Client: A tryptophan on my target, the bacterial urease accessory protein UreF, lies against two helices of a 63-residue minibinder.

The target is: MRPSPQLLRLLQLASPALPVGAFAYSQGLEWGAEHGLEDEAAAASWIFGVMEHGPARLDLPCLIRMHRAWLDDDEAEVRRWSARLLASRETAELRQEELQTGAALARLLRDLDLDEAGAWTTFPRRTFAALFALAGARWGIETGDLSAALLFAWAENQAAAAIKLVPLGQTSGQRILSGAAGLIPGLVELALELPDAEVGGTAPGQVMASALHEIQRTRLFRS

The starting binder is: SNSSTRSVMAFMIVLVLAIAIRQGAPQEILQMLVDRLDELEEDMAPEMKRAFRKLRREVRERS

This is the structural model for those sequences.
């Protein structure tokens, strides 16, 4: 699905409030901004590479499975995939941020009369994606569309971070998001077909280190 | 489809509106989100529509 310019503007108004795994990958962008990630092209390359090899192969396949499980009223299966996603966050700090954002979304959904969200406000293996999938399931969003929305919100959070950290202008951020929108349909298709055994095959820290290493290597040889 | 696209757009904007209210966003921004959701209401599942109507009431009462 390709997001419209209208949707992009509306999501940008509240994108920092939809922390769809952005914290798990933001440390690499912050480090990169200090060590050679200096322009729009470099920021775009980093964001697209991380998107393809990180959340598209971890957060998105987990979301798809949790969405199906919610539709089947199989909360035990949702809990299992949420726990697997949480365990894939490499540091205690990243896991704590995931728990905080998951609890916040759970409270919001409970207040909007999704009673199932109530237990998730304190479930120790909660994730943002588990509650995003709950809302998608109960509010009638198809799996592919939900997947595209999650990944686009992630890309928007990264673009917003790049605007601040590199820094970039707002127009540069919009161009990065347009590029991400072009890539997302293919990534969703791949995630829908990914076998369970391949979910999260590359650690998020390795994805970020590889992306930053390529950017730094390219700049050293070009300068 | 266009119906699927409008439904997922409504979904995301409902979440954005709920968060914006809690963060105390300016009334002008809240009303812009409500106006957009009003255009999408017919594409919402019943439970999403109920959630939106609750949020719309909150925005009106805060103005």
């Amino acid at each position: 699905m390709r997001p419209s310019p209208q949707l992009l503007r509306l999501l940008q108004l509240a994108s920092p409030a939809l922390p769809v795994g952005a914290f798990a990958y933001s440390q690499g962008l912050e480090w990169g901004a200090e060590h050679g990630l200096e322009d729009e092209a470099a920021a775009a390359s980093w964001i697209f590479g991380v998107m393809e090899h990180g959340p598209a192969r971890l957060d998105l396949p987990c979301l798809i499975r949790m969405h199906r499980a919610w539709l089947d009223d199989d909360e035990a299966e949702v809990r299992r995939w949420s726990a697997r996603l949480l365990a894939s966050r490499e540091t205690a700090e990243l896991r704590q941020e995931e728990l905080q954002t998951g609890a916040a979304l759970a409270r919001l959904l409970r207040d909007l009369d999704l009673d199932e969200a109530g237990a998730w406000t304190t479930f120790p293996r909660r994730t943002f994606a588990a509650l995003f999938a709950l809302a998608g399931a109960r509010w009638g969003i198809e799996t592919g569309d939900l997947s595209a929305a999650l990944l686009f919100a992630w890309a928007e959070n990264q673009a917003a971070a790049a605007i601040k950290l590199v820094p970039l202008g707002q127009t540069s951020g919009q161009r990065i998001l347009s590029g991400a929108a072009g890539l997302i349909p293919g990534l969703v298709e791949l995630a829908l077909e990914l076998p369970d055994a391949e979910v999260g095959g590359t650690a998020p820290g390795q994805v970020m280190a590889s992306a930053l290493h390529e950017i730094q290597r390219t700049r050293l040889f070009r300068s | 489809s266009n119906s699927s696209t409008r439904s997922v757009m409504a979904f995301m904007i409902v979440l954005v509106l709920a968060i914006a209210i809690r963060q105390g966003a300016p009334q002008e921004i809240l009303q812009m989100l409500v106006d957009r959701l009003d255009e999408l209401e017919e594409d919402m599942a019943p439970e999403m529509k109920r959630a939106f109507r609750k949020l719309r009431r909150e925005v009106r009462e805060r103005s």

How do they meet?

Consultant: That tryptophan is Trp139. The binder's first helix runs along a largely hydrophobic surface beside it, and its third helix covers Trp139 and the target's Leu112. Every structure and outcome we discuss is computed, with no measurement behind it. Replacements are always in the binder, and the residues they touch are the target's. Each candidate is compared with the baseline, the best design so far.

Client: Take S7A, F11Y, E47P and L55Q. Phe11 sits among Phe132, Ala135, Gly136, Trp139, Ile141 and Leu146, and Leu55 meets Leu112. Ser7 grazes Gly140 and Ile141, and Glu47 grazes Arg138 and Trp139.

Consultant: The modelled interface deteriorates sharply, leaving no reliable placement. A hydroxyl in a greasy pocket, a helix-straining proline or a polar residue against Leu112 could each contribute.

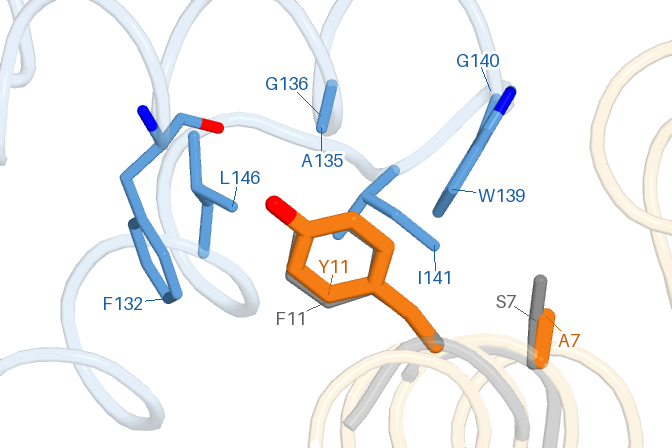
F11Y and S7A overlaid on the baseline pose near target Phe132, Trp139 and Ile141, with old side chains gray, new ones orange and target residues blue. Throughout, dashed lines are the polar contacts of just the one model drawn; only those that persist from model to model count as bonds in the text.

Client: What about I19L? In the first helix, Ile19 touches the loop residues Ala17 and Leu18.

Consultant: The modelled interface holds about steady, so the baseline stays. Leucine keeps only the Ala17 contact, but its similar size and character probably suffice.

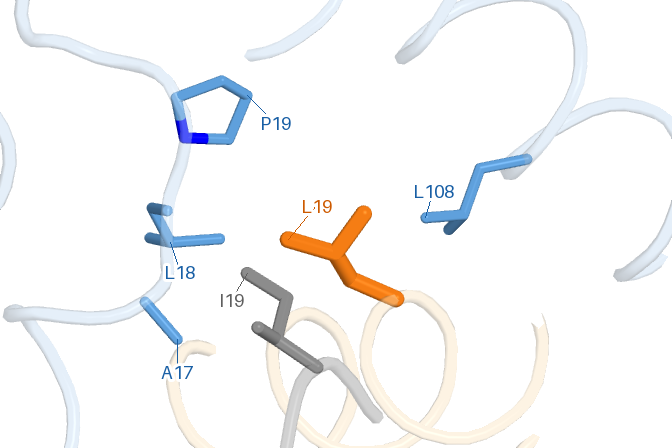
I19L beside target Ala17 and Leu18.

Client: And V14M, L15A, R22F and M48Y? Val14, Leu15 and Met48 surround Trp139, with Leu15 also reaching Phe132. Arg22 rests on Leu108 and forms a salt bridge with Asp111.

Consultant: There is a large deterioration, and the binder's modelled position becomes uncertain. Disturbed packing around Trp139 is plausible, though no single replacement can be blamed.

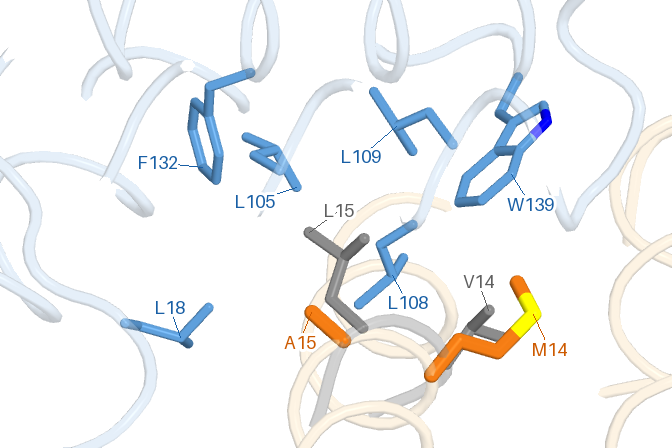
L15A and V14M overlaid on the baseline pose near target Phe132 and Trp139.

Client: Another candidate combines V8A, I19L, R22Q and E39D. Val8 contacts Ile141 and Asp145, Ile19 and Arg22 sit as before, and Glu39, in the second helix, has no regular partner.

Consultant: The modelled interface deteriorates greatly, with no dependable arrangement. Since I19L alone is neutral, suspicion falls on the others or on the combination.

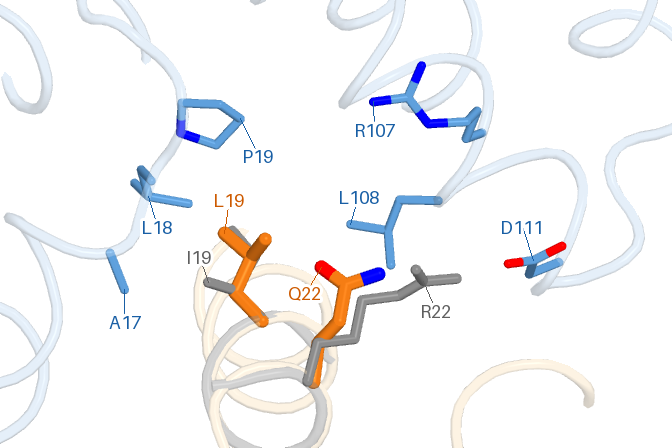
I19L and R22Q near target Leu18, Leu108 and Asp111.

Client: Suppose R22H alone replaces that arginine against Leu108 and Asp111?

Consultant: The deterioration is severe, and the prediction cannot settle on a pose. Histidine is shorter and mostly uncharged, and its ring may fit poorly here. That does not establish that the salt bridge itself is needed.

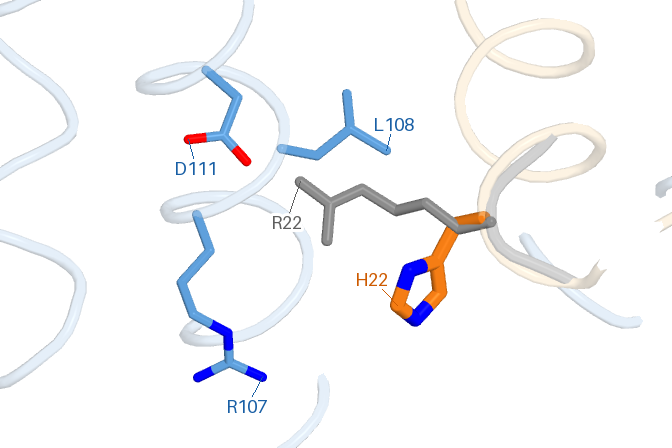
R22H overlaid on the baseline pose beside target Leu108 and Asp111.

Client: How about F11I, L15M, I19K and E39D? These cover Phe11 in its pocket, Leu15 on Phe132 and Trp139, Ile19 on Ala17 and Leu18, and the unengaged Glu39.

Consultant: Together they make the modelled interface deteriorate badly, and its geometry is unclear. Isoleucine may underfill the pocket, or lysine may suit its nonpolar neighbours poorly.

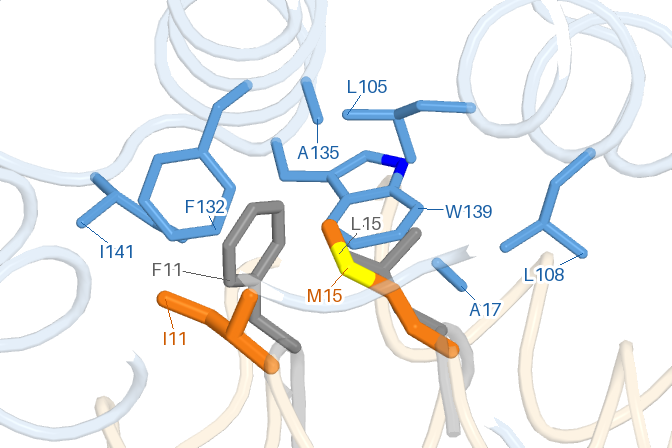
L15M and F11I near target Phe132, Trp139 and Ile141.

Client: Next come M9L, R22Q, R36M and E42P. Met9 brushes Leu7, and Arg22 holds Leu108 and Asp111. In the second helix, Arg36 skims Leu10 and Glu42 makes no lasting contact.

Consultant: The modelled interface improves, and all four replacements enter the baseline. Leu9 nestles against Leu7, Leu10 and Leu11, and Met36 against Leu10. Gln22 and Pro42 have no steady partners, while binder Ile19 loses Leu18 and binder Ala45 loses Trp139. Covering the target's leucine patch with nonpolar side chains may outweigh the lost salt bridge, although no replacement is isolated.

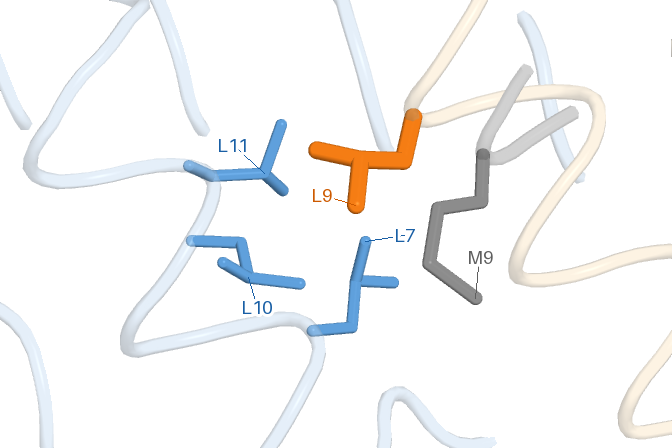
M9L beside target Leu7, Leu10 and Leu11.

Client: From there, what of V8H, F11I, V16I and A45Y? Val8 touches Asp145, Phe11 fills its pocket, Val16 meets Ala14 and Leu18, and the loop residue Ala45 grazes Trp139 and Gly140.

Consultant: A steep deterioration follows, without a trustworthy modelled pose. F11I again accompanies such a loss, but added bulk at the other positions could also matter.

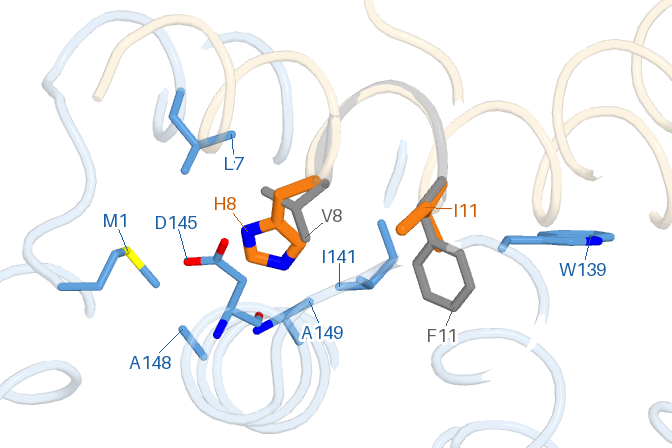
F11I and V8H overlaid on the baseline pose near target Trp139, Ile141 and Asp145.

Client: And M12W? Met12, midway along the first helix, contacts Leu11, Leu18, Phe132 and Ala149.

Consultant: The modelled interface deteriorates greatly. Tryptophan keeps the first three partners and trades Ala149 for Ala153, while binder Ile19, Leu33 and Ala45 gain contacts. Those contacts don't explain the result; perhaps a rigid ring fits less comfortably than flexible methionine.

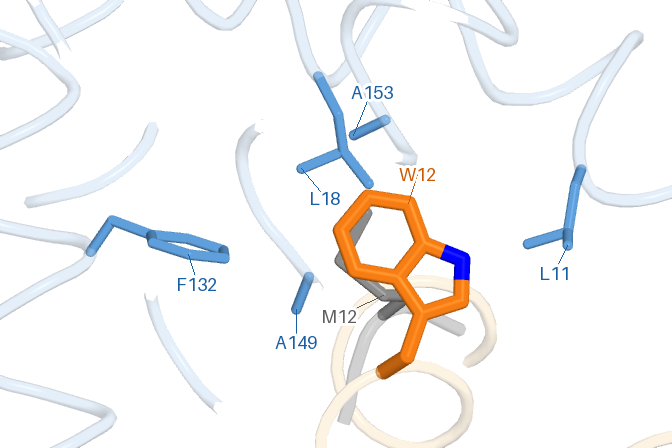
M12W among target Leu11, Leu18, Phe132 and Ala153.

Client: What does V8A do alone, where valine leans on Asp145?

Consultant: Here the modelled interface deteriorates. Alanine still touches Asp145, but presumably covers less surface.

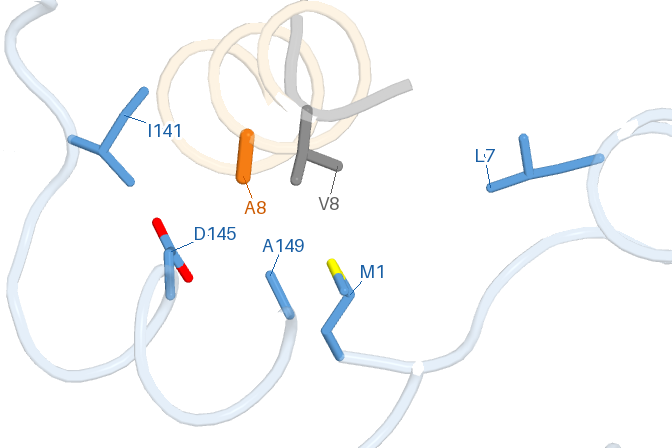
V8A near target Ile141 and Asp145.

Client: Consider T5V, L9M, M12F and E47P. Thr5 lightly touches the target's Ser4 and Leu7, Leu9 covers the leucine patch, Met12 sits as described, and Glu47 skims Arg138 and Trp139.

Consultant: That candidate's modelled interface deteriorates too. Val5 reaches Met1, Met9 keeps only Leu7, and Phe12 exchanges Phe132 and Ala149 for Phe152 and Ala153. Pro47 stays marginal, and binder Ile19 regains Leu18. Thinner coverage of the leucines or another ring at position 12 may be responsible.

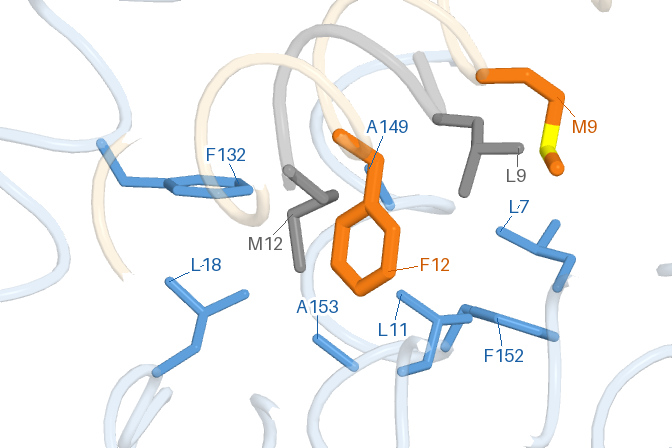
M12F and L9M near target Leu7, Leu11, Leu18 and Phe152.

Client: What happens with F11S, in the pocket lined by Phe132 and Trp139?

Consultant: The modelled interface deteriorates drastically, and no convincing placement remains. Small, polar serine probably leaves the pocket empty, which suggests that Phe11 is an anchor.

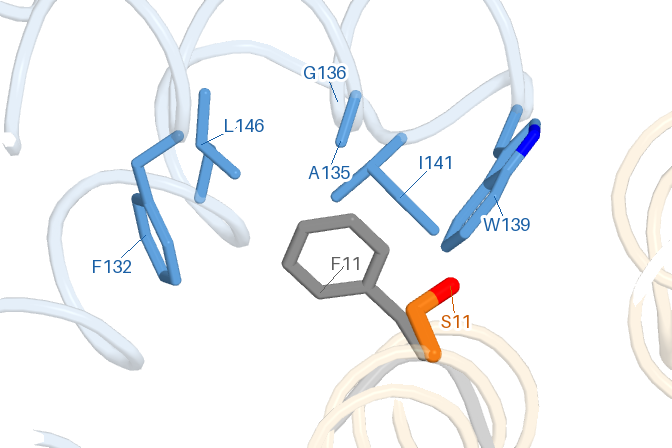
F11S overlaid on the baseline pose among target Phe132, Trp139 and Leu146.

Client: And L55W, where the third helix meets Leu112?

Consultant: Again the deterioration is large and the predicted pose unreliable. Tryptophan may be too bulky, crowding either the target or the binder's own helices.

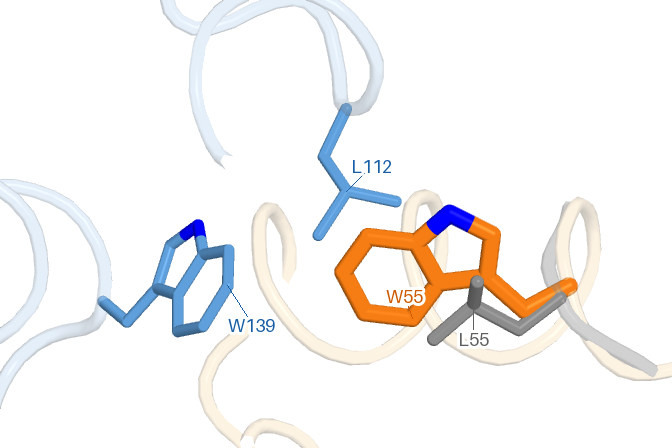
L55W overlaid on the baseline pose near target Leu112 and Trp139.

Client: How do S7A, L9P, F11W and E47S fare? Ser7 grazes Ile141, Leu9 lies on the leucines, Phe11 occupies its pocket, and Glu47 brushes Arg138 and Trp139.

Consultant: The modelled interface deteriorates heavily, leaving the docking in doubt. Proline could disrupt the first helix and tryptophan could overfill the pocket, but their effects cannot be separated.

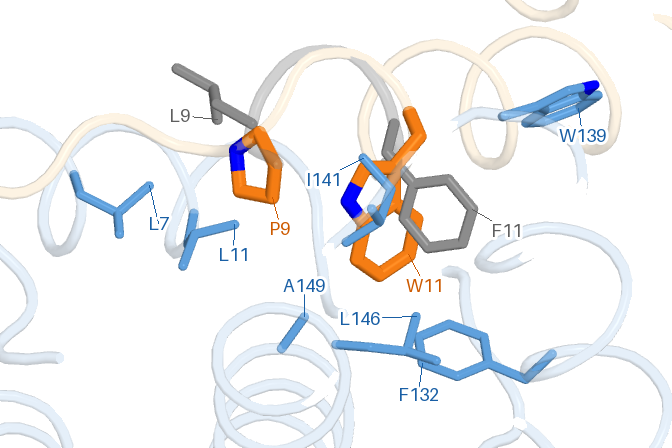
F11W and L9P overlaid on the baseline pose near target Leu7, Phe132 and Trp139.

Client: What about V16K? Val16, in the first helix, rests against Ala14 and Leu18.

Consultant: With this replacement the modelled interface improves, and Lys16 joins the baseline. It lies along Ser15 and Leu18, hydrogen-bonds to the Pro16 backbone and forms a salt bridge with Glu156. Binder Leu15 also gains Leu18, while binder Ile19 and Ala20 gain Pro16. Lysine's carbon chain probably preserves the packing while its charged tip reaches partners unavailable to valine.

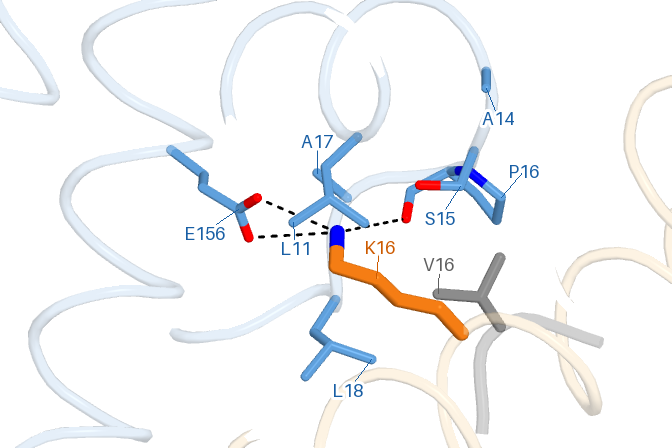
V16K with target Ser15, Pro16, Leu18 and Glu156.

Client: And T5Q, A18I, M36V and A45L? Thr5 now skims Met1, Ala18 meets Leu108, Met36 covers Leu7 and Leu11, and Ala45 touches Trp139.

Consultant: The modelled interface deteriorates sharply. Gln5 has no stable partner, Ile18 adds Leu112, Val36 adds Pro3, and Leu45 shifts to Gly140. Binder Gln22 gains Leu108, but binder Leu15 loses Trp139 and binder Ile29 loses Ala14. Larger side chains may be nudging the binder off Trp139.

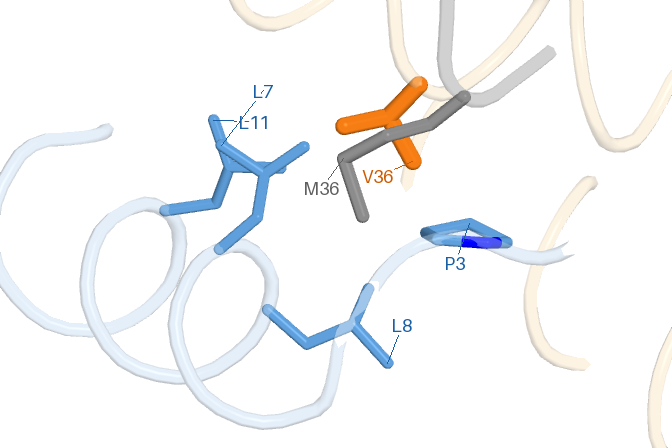
M36V near target Pro3, Leu7 and Leu11.

Client: Which design comes out best overall?

Consultant: The one carrying M9L, V16K, R22Q, R36M and E42P. Its modelled interface is confident and greatly improved over the start: SNSSTRSVLAFMIVLKLAIAIQQGAPQEILQMLVDMLDELEPDMAPEMKRAFRKLRREVRERS

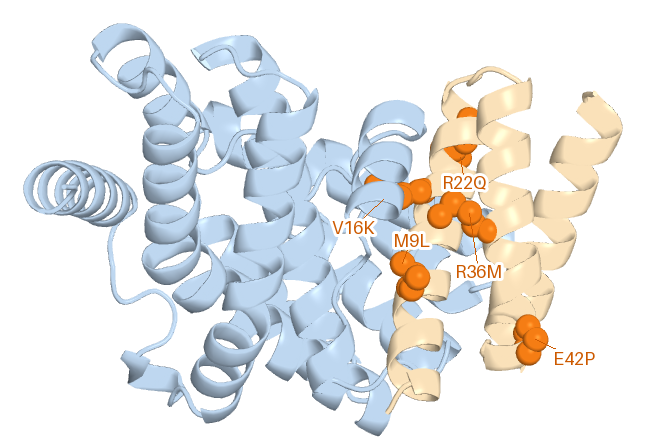
The whole final complex, with the target pale blue, the binder pale orange and side chains that differ from the start as orange spheres.

Client: So what does this target want from a binder?

Consultant: The predictions favor phenylalanine at binder position 11, in the pocket beside Trp139, with binder Val14, Leu15, Ala45, Met48 and Ala51 surrounding that tryptophan. They favor valine over alanine at 8, flexible methionine at 12, leucine at 55, and lysine at 16 to reach Glu156 and the Pro16 backbone. Leucine at 9 and methionine at 36 appear to suit the leucine patch, though they arrive as part of a group. Binder Ser4 keeps a hydrogen bond to Asp145, and binder Lys54 engages Asp113 and the Asp111 backbone, whereas the salt bridge from position 22 is dispensable.

They disfavor serine at 11, tryptophan at 12 or 55, and histidine at 22. Tyrosine, isoleucine and tryptophan at 11 are also suspect, though seen only in combinations. Overall, they favor a closely fitted hydrophobic face without excess bulk, with charges placed where a partner is within reach.